Glutathione S-transferase and an Antibody Fv: Study Questions on Interface Edits

Target, glutathione S-transferase from Micrococcales: MAHRTDWDEALVTGEYRTSTRGASLDDVGFIHASRREQLPAVARFVHAGDTEELCVLVLDSETIEAAGTDVRLEDGGDGQLFPHVFGPIRPEWVHDVLPAVIGADGELRF

Starting antibody Fv, the first reference (H: is the heavy chain, L: the light chain, each numbered sequentially): VH: QVQLKESGPGLVAPSQSLSITCTVSGFLSLYYRVNWVRQPPGKGLEWLGMIFDGGLTAYNSALKSRLSISKDNSKSQVFLKMNSLHTDDTARYYCARLDYLMKEYWGQGTTLTVSS VL: DIQMTQSPASLSASVGETVTITCRASGNIGSYLAWYQQKQGKSPQLLVYYADDLADGVPSRFSGSGSGTQYSLKINSLQPEDFGSYYCQHYTSDTSTFGGGTKLEIK

Backbone model:
């Protein structure tokens, strides 16, 4: 899940470096990602009351690893594993960009 | 089990600065926020600010100029600093940790008295 | 900033009664409302989050409802352990605001 402005910047620079809201790859050492089924709970928590335009960047871990960037499944709590990307995301790895909204009911739609 | 414990100076003179440490132990999720909340004697709860797992902070707008929240992940500690103390800052100070599954743990709180 | 107006400030009730506590926001807060219980001398405990979801271990006699600017906490069939103070809280990733609190006393 990303702010549209961060994605637009990555298209110019060639690198997406935002890990989570207000934290970069340099701050954390990796970019937080999630599987599709994990995204609703994480988005509702991380983006509570967020009015900025959102989008979902769809990635394939095999493509990322084939390019030489490490992707690890790490425990995000409760024994749930989350993918962490240990390097900047290149726009060519993103095979879809889906508009996303969190409704007043807290439901993520994308 | 997850446990939080606040530690602070107890008694501080007006115009001085406060530093309270929240020590977190037990299993921890990667998506969380730590809130700081105070409660003056006989009064309600007042939110002071928070820090996310990634280090992003947010503050109560009325107190923002006097507050700083930071953390040290290697020690599992979160810090609250408040400058220019007034007697009105006398309260019990709590830290609380909330994760993305909406599980929340509170410390027992520590009392700060601001008195000359 | 969102302001939270909680009512009543105090409430007396008997064991077995049903009570409702209300919270009014100064603007639309959607589902980002929580309810807390605080027993005298203890830390607050989360009861309800996202307006109507019960926290783990909270008895089903507690329920939250509301949307927009008006929210309620309902406690069915009061038990002796339910007496104490209750707070609503609006929360986002940028801010949080508590209501003024409601003291629930045994009659």
């Amino acid at each position: 899940m990303a702010h549209r402005t961060d994605w637009d910047e990555a298209l110019v620079t060639g690198e997406y470096r935002t890990s989570t809201r207000g934290a970069s790859l340099d701050d954390v050492g990796f970019i937080h990602a999630s599987r599709r089924e994990q995204l609703p709970a994480v988005a509702r928590f991380v983006h509570a009351g967020d009015t900025e335009e959102l989008c979902v960047l769809v990635l394939d871990s095999e493509t990322i690893e084939a390019a030489g960037t490490d992707v690890r499944l790490e425990d995000g709590g409760d024994g749930q594993l989350f993918p962490h990307v240990f390097g900047p995301i290149r726009p060519e790895w993103v095979h879809d960009v889906l508009p996303a909204v969190i409704g007043a009911d807290g439901e993520l739609r994308f | 089990q997850v446990q939080l414990k606040e530690s602070g100076p107890g008694l501080v003179a007006p115009s001085q600065s406060l530093s309270i440490t929240c020590t977190v132990s037990g299993f921890l999720s990667l998506y969380y926020r730590v809130n700081w909340v105070r409660q003056p004697p006989g009064k309600g709860l007042e939110w002071l600010g928070m820090i996310f797992d990634g280090g992003l902070t947010a503050y109560n707008s009325a107190l923002k100029s006097r507050l700083s929240i930071s953390k040290d992940n290697s020690k599992s500690q979160v810090f609250l600093k408040m400058n220019s103390l007034h007697t009105d800052d006398t309260a019990r100070y709590y830290c609380a940790r909330l994760d993305y599954l909406m599980k929340e743990y509170w410390g027992q709180g520590t009392t700060l008295t601001v008195s000359s | 900033d969102i302001q939270m107006t909680q009512s009543p400030a105090s409430l007396s009730a008997s064991v077995g009664e049903t009570v409702t506590i209300t919270c009014r926001a100064s603007g639309n807060i959607g589902s980002y409302l929580a309810w807390y219980q605080q027993k005298q001398g203890k830390s607050p405990q989360l009861l309800v989050y996202y307006a109507d979801d019960l926290a783990d271990g909270v008895p089903s006699r507690f329920s939250g409802s509301g949307s927009g600017t008006q929210y309620s906490l309902k406690i069915n069939s009061l038990q002796p352990e339910d007496f104490g103070s209750y707070y609503c809280q609006h929360y986002t990733s940028d801010t949080s605001t508590f209501g003024g609190g409601t003291k629930l006393e045994i009659k």

All structures here, and all effects on binding, are computed predictions rather than laboratory measurements.

1. Q: Classify the predicted effect of H:Y32→R on interface affinity: enhancing, neutral, or detrimental?
A: Detrimental, and by a large margin in the prediction. H:Y32 sits in CDR-H1 and makes only slight contact with target F45. With arginine there, the model settles on no reliable placement, so there are no new contacts to compare. The edit swaps a neutral aromatic ring for a long, charged chain, but the small contact lost does not explain so large a drop. The reference remains the starting design.

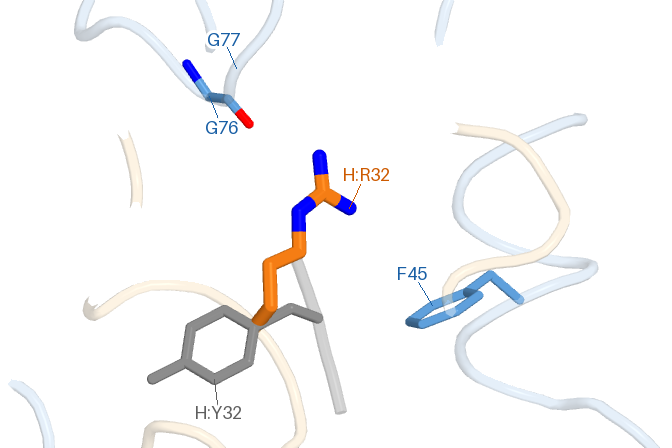
Close-up of H:Y32→R laid onto the earlier design's pose, with the old side chain in gray, the new one in orange and target residues F45, G76 and G77 in blue. Only one of the repeated predictions is pictured each time, with dashes for its possible hydrogen bonds; the discussion ignores those that don't recur across predictions.

2. Q: Which direction does predicted binding move when H:L30→D and H:M102→Q are introduced together?
A: Upward. In CDR-H1, H:L30 packs on target G76 and pairs with it backbone to backbone. H:D30 keeps that pairing, adds a hydrogen bond to target H84, and also packs on H32 and F82. In CDR-H3, H:M102 packs on target F45, while H:Q102 only grazes it; H:Y31 now packs on F45 as well. An acid probably suits this patch because it is polar and has two histidines within reach. The edits arrive together, though, so neither can claim the gain alone. Both carry forward into the new reference.

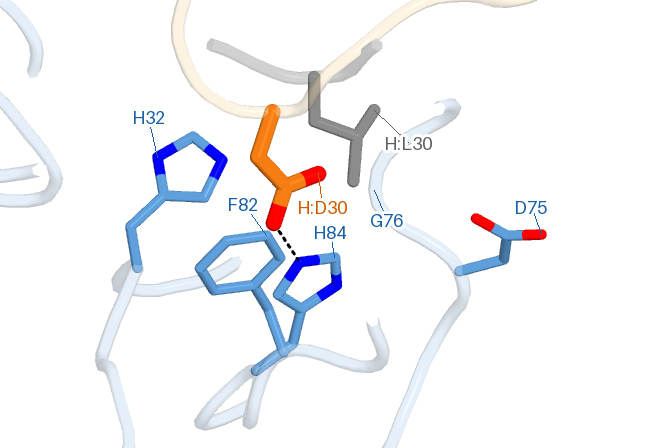
Close-up of H:L30→D with target residues H32, D75, G76, F82 and H84.

3. Q: Identify the predicted impact of L:S31→D on the binding strength of this binder.
A: Binding strength is essentially unaffected in the prediction. L:S31, in CDR-L1, hydrogen-bonds to target R44. L:D31 loses that bond and makes only light contact with target A104. An acid near an arginine might be expected to form a salt bridge, but none appears in the model. Elsewhere, H:D30 gains a hydrogen bond to target H32, which may offset the loss. The reference stays as it was, with L:S31.

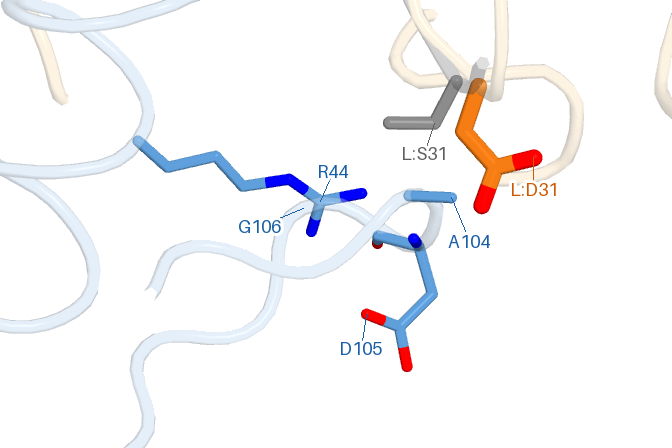
Close-up of L:S31→D with target residues R44, A104, D105 and G106.

4. Q: I'm planning to introduce H:S29→P together with H:Q102→G. What happens to predicted binding?
A: Binding is predicted to decrease sharply. H:S29, in CDR-H1, holds target G76 twice: through a backbone-to-backbone hydrogen bond and through its side chain, which bonds to the backbone of G76. H:Q102, in CDR-H3, touches target F45 only lightly. The model gives the double variant no dependable pose. Proline has no hydroxyl to replace serine's side-chain bond, which may contribute, but this round cannot separate the two edits. Neither is kept.

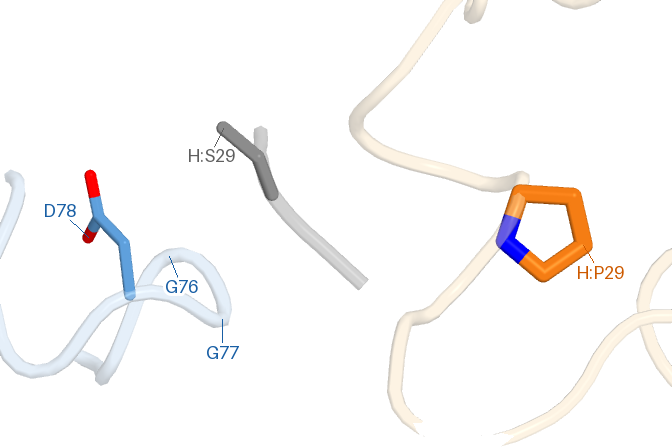
Close-up of H:S29→P laid onto the earlier design's pose, with target residues G76, G77 and D78.

5. Q: What happens to predicted binding in the H:F52→Y variant?
A: It likely stays put. H:F52, in CDR-H2, packs on target F45, and H:Y52 does the same. The two side chains are both aromatic and differ by one hydroxyl, which finds no new partner on the target in the model. That similarity probably accounts for the flat result. The reference keeps H:F52.

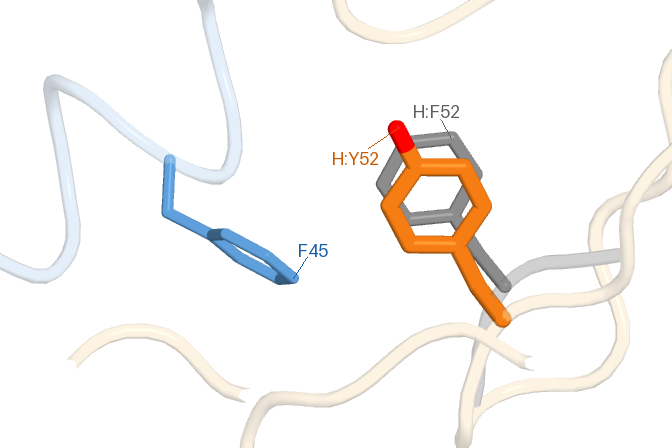
Close-up of H:F52→Y with target residue F45.

6. Q: Classify the predicted effect of H:G54→E on interface affinity: enhancing, neutral, or detrimental?
A: Neutral, as predicted. H:G54, in CDR-H2, lies lightly against target T20, G22, A23 and V28. H:E54 reaches much further: it hydrogen-bonds to S19, T20 and H32, and packs on those three plus A23 and V28. Nearby, H:L56 trades target G22 for A23. These contacts alone would suggest a gain, so they do not explain the flat result; the cost of drawing a charged side chain out of water may cancel the benefit. The reference keeps H:G54.

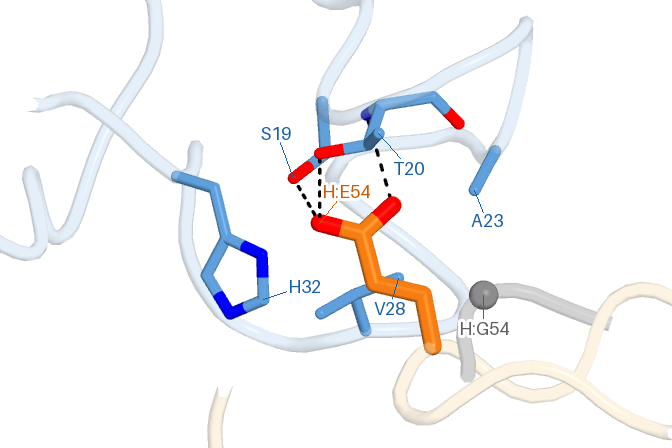
Close-up of H:G54→E with target residues S19, T20, A23, V28 and H32.

7. Q: Which direction does predicted binding move with H:S29→P alone?
A: Downward, again by a large margin. H:S29 has the same two hydrogen bonds to target G76 as before, and the proline variant again yields no trustworthy pose. This single edit shows that proline at H:29 is enough for a large predicted loss, without any change at H:102. Losing a polar side chain that bonds to the target is a plausible part of the reason. The reference keeps H:S29.

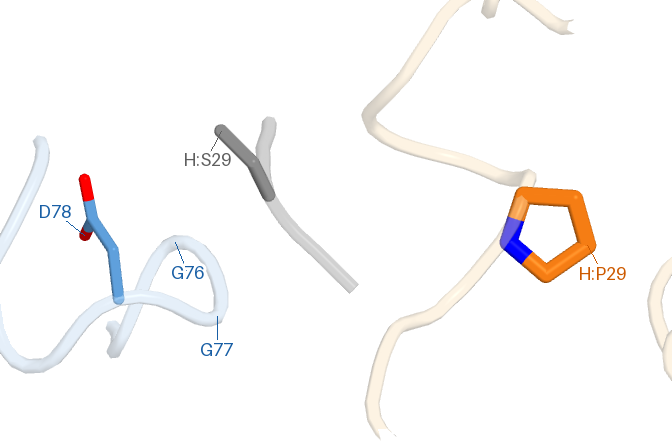
Close-up of the single edit H:S29→P laid onto the earlier design's pose, with target residues G76, G77 and D78.

8. Q: Identify the predicted impact of H:D99→F combined with L:Y32→H on the binding strength of this binder.
A: Binding strength decreases greatly in the prediction. H:D99, in CDR-H3, only brushes target F45, whereas L:Y32, in CDR-L1, packs on target A48. No reliable pose emerges for the pair, so the fate of these contacts is unknown. Histidine is smaller and more polar than tyrosine, which could weaken the packing on A48, but the blame cannot be divided between the edits. Both are dropped.

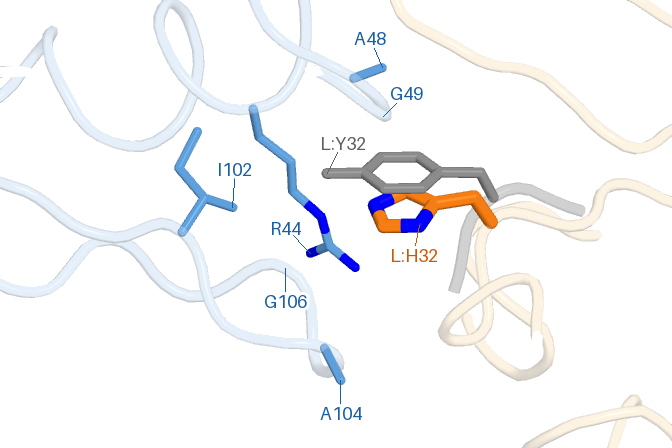
Close-up of L:Y32→H laid onto the earlier design's pose, with target residues R44, A48, G49, I102, A104 and G106.

9. Q: I'm planning to introduce L:Y50→E. What happens to predicted binding?
A: Binding is predicted to decrease. L:Y50, in CDR-L2, packs on target R44. L:E50 still packs there and adds a salt bridge, and L:Y32 gains contact with target G49. However, L:S31 loses its hydrogen bond to the same arginine. The new charge pair seems partly to replace an existing contact, and the aromatic surface is gone, so the attraction may not repay its cost. The reference keeps L:Y50.

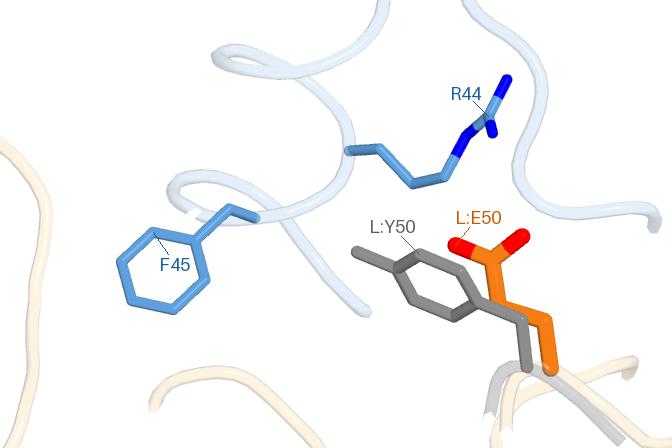
Close-up of L:Y50→E with target residues R44 and F45.

10. Q: What happens to predicted binding in the variant carrying H:S29→W and L:Y32→I?
A: It likely goes down, and by a lot. H:S29 makes its two hydrogen bonds to target G76, and L:Y32 packs on target A48. The double variant has no dependable pose. Tryptophan is far bulkier than serine and may not fit where the small side chain does, while isoleucine lacks tyrosine's ring. Which edit does more harm remains open. Neither enters the reference.

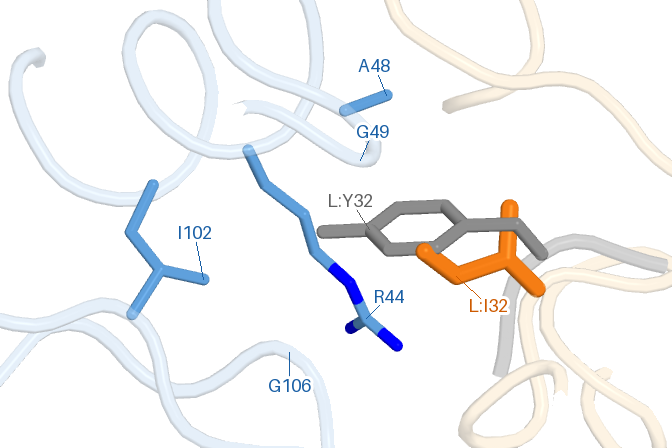
Close-up of L:Y32→I laid onto the earlier design's pose, with target residues R44, A48, G49, I102 and G106.

11. Q: Classify the predicted effect of H:L56→Q on interface affinity: enhancing, neutral, or detrimental?
A: Neutral, by prediction. H:L56, in CDR-H2, packs on target G22. H:Q56 packs on A23 instead, and its side chain hydrogen-bonds to the backbone of target R21. A greasy contact is exchanged for a polar one, and the two probably balance. The reference keeps H:L56.

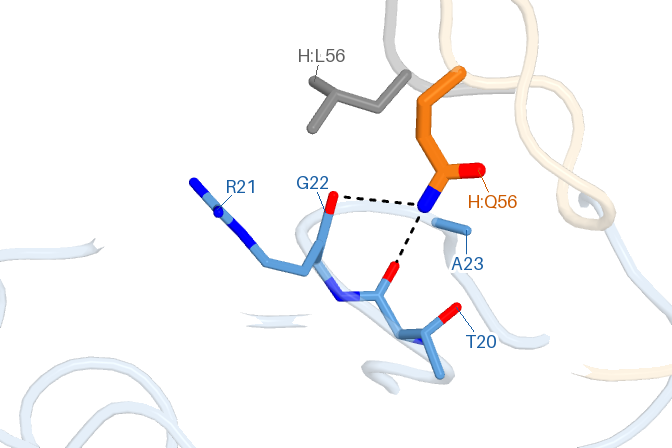
Close-up of H:L56→Q with target residues T20, R21, G22 and A23.

12. Q: Which direction does predicted binding move with L:S93→F?
A: Upward. L:S93, in CDR-L3, hydrogen-bonds through its side chain to target R21 and to the backbone of A48, and also pairs backbone to backbone with A48. L:F93 keeps only the backbone pairing, but packs on target R21, G49 and D50. The larger aromatic surface probably outweighs the lost polar bonds. Elsewhere, H:D30 gains a bond to target H32 and L:S31 a backbone pairing with A104, while H:L56 leaves G22. L:F93 joins the reference.

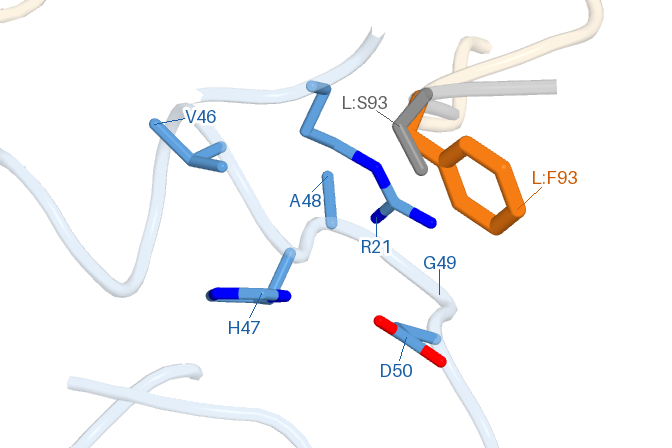
Close-up of L:S93→F with target residues R21, V46, H47, A48, G49 and D50.

13. Q: Identify the predicted impact of H:G54→A on the binding strength of this binder.
A: Binding strength is predicted to be unaffected. H:G54 grazes target T20, R21, G22 and A23; H:A54 grazes T20, A23 and V28. H:L56 loses its packing on R21. One added methyl group is a small change at a spot with only light contact, which probably explains the result. The reference keeps H:G54.

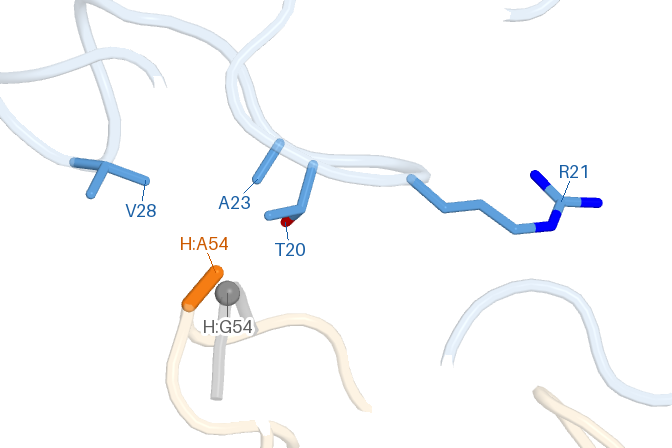
Close-up of H:G54→A with target residues T20, R21, A23 and V28.

14. Q: I'm planning to introduce H:F52→E. What happens to predicted binding?
A: Binding is predicted to increase. H:F52 packs on target R21 and F45; H:E52 gives up that packing and forms a salt bridge with R21. Opposite charges plausibly make this trade worthwhile. Around it, H:Y31 gains packing on target T20 and H:L56 moves from R21 to G22. On the debit side, H:R33 now has its like charge close to R21, and L:S31 loses its backbone pairing with A104. H:E52 enters the reference.

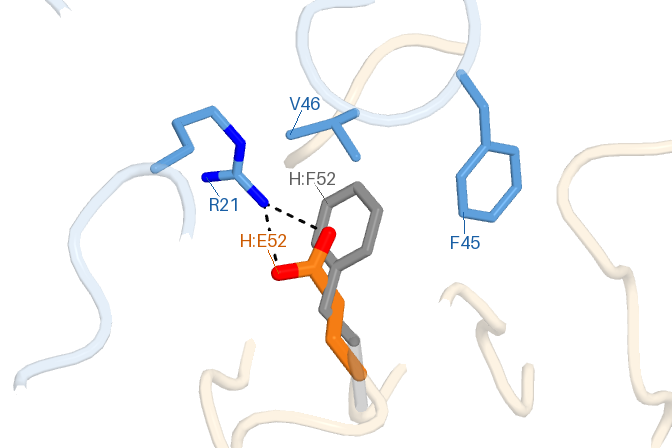
Close-up of H:F52→E with target residues R21, F45 and V46.

15. Q: What happens to predicted binding in the H:R33→Y variant?
A: It likely goes down. H:R33, in CDR-H1, packs on target F45 and hydrogen-bonds through its side chain to that residue's backbone, with its like charge near target R21. H:Y33 keeps both F45 contacts and removes the charge clash, which might have been expected to help. The listed contacts therefore do not explain the loss. The reference keeps H:R33.

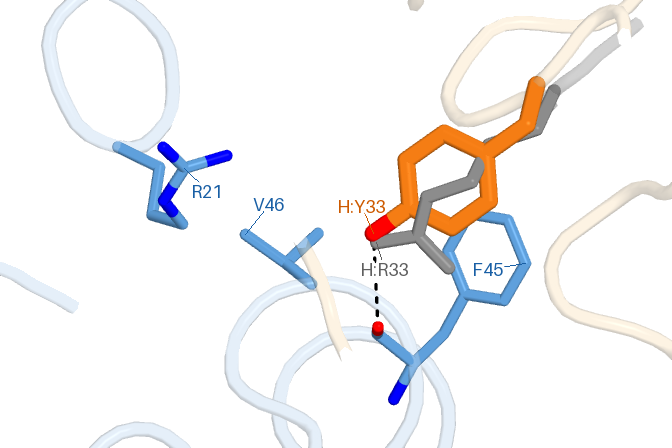
Close-up of H:R33→Y with target residues R21, F45 and V46.

The best design overall is the reference from round 14, carrying H:L30→D, H:F52→E, H:M102→Q and L:S93→F, and it is predicted to bind far better than the start: VH: QVQLKESGPGLVAPSQSLSITCTVSGFLSDYYRVNWVRQPPGKGLEWLGMIEDGGLTAYNSALKSRLSISKDNSKSQVFLKMNSLHTDDTARYYCARLDYLQKEYWGQGTTLTVSS VL: DIQMTQSPASLSASVGETVTITCRASGNIGSYLAWYQQKQGKSPQLLVYYADDLADGVPSRFSGSGSGTQYSLKINSLQPEDFGSYYCQHYTFDTSTFGGGTKLEIK

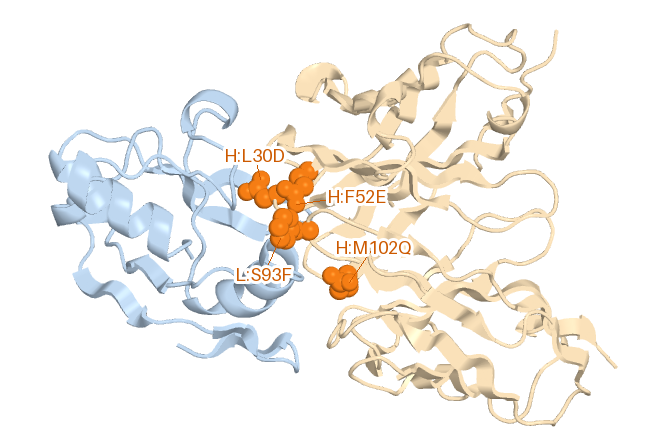
The whole final complex, with the target in pale blue, the binder in pale orange and the side chains that differ from the start as orange spheres.

What does this target want from a binder? The predictions favor a CDR-H1 that keeps serine at H:29, where proline alone is costly and tryptophan fares badly in a paired edit. They favor an acid at H:30, near target H32 and H84, though that gain is shared with H:M102→Q. At H:52, an acid facing target R21 does better than either aromatic tried. At H:33, arginine is preferred to tyrosine, for reasons the contacts leave unclear.

On the light chain, an aromatic at L:93 is favored over serine, and tyrosine at L:50 over glutamate. Tyrosine at L:32 looks worth keeping, although both replacements were tested only alongside other edits. H:Y31 and H:Y100 pack on a greasy patch including target V42, F45 and F82; they were never varied, so their importance is inferred from contacts alone.

Positions H:54, H:56 and L:31 tolerate the changes tried, with little to gain. The main thing to avoid is assuming that an added charge always helps: glutamate pairs with an arginine at both H:52 and L:50, yet only the first is predicted to improve binding. What a new contact replaces matters as much as the contact itself.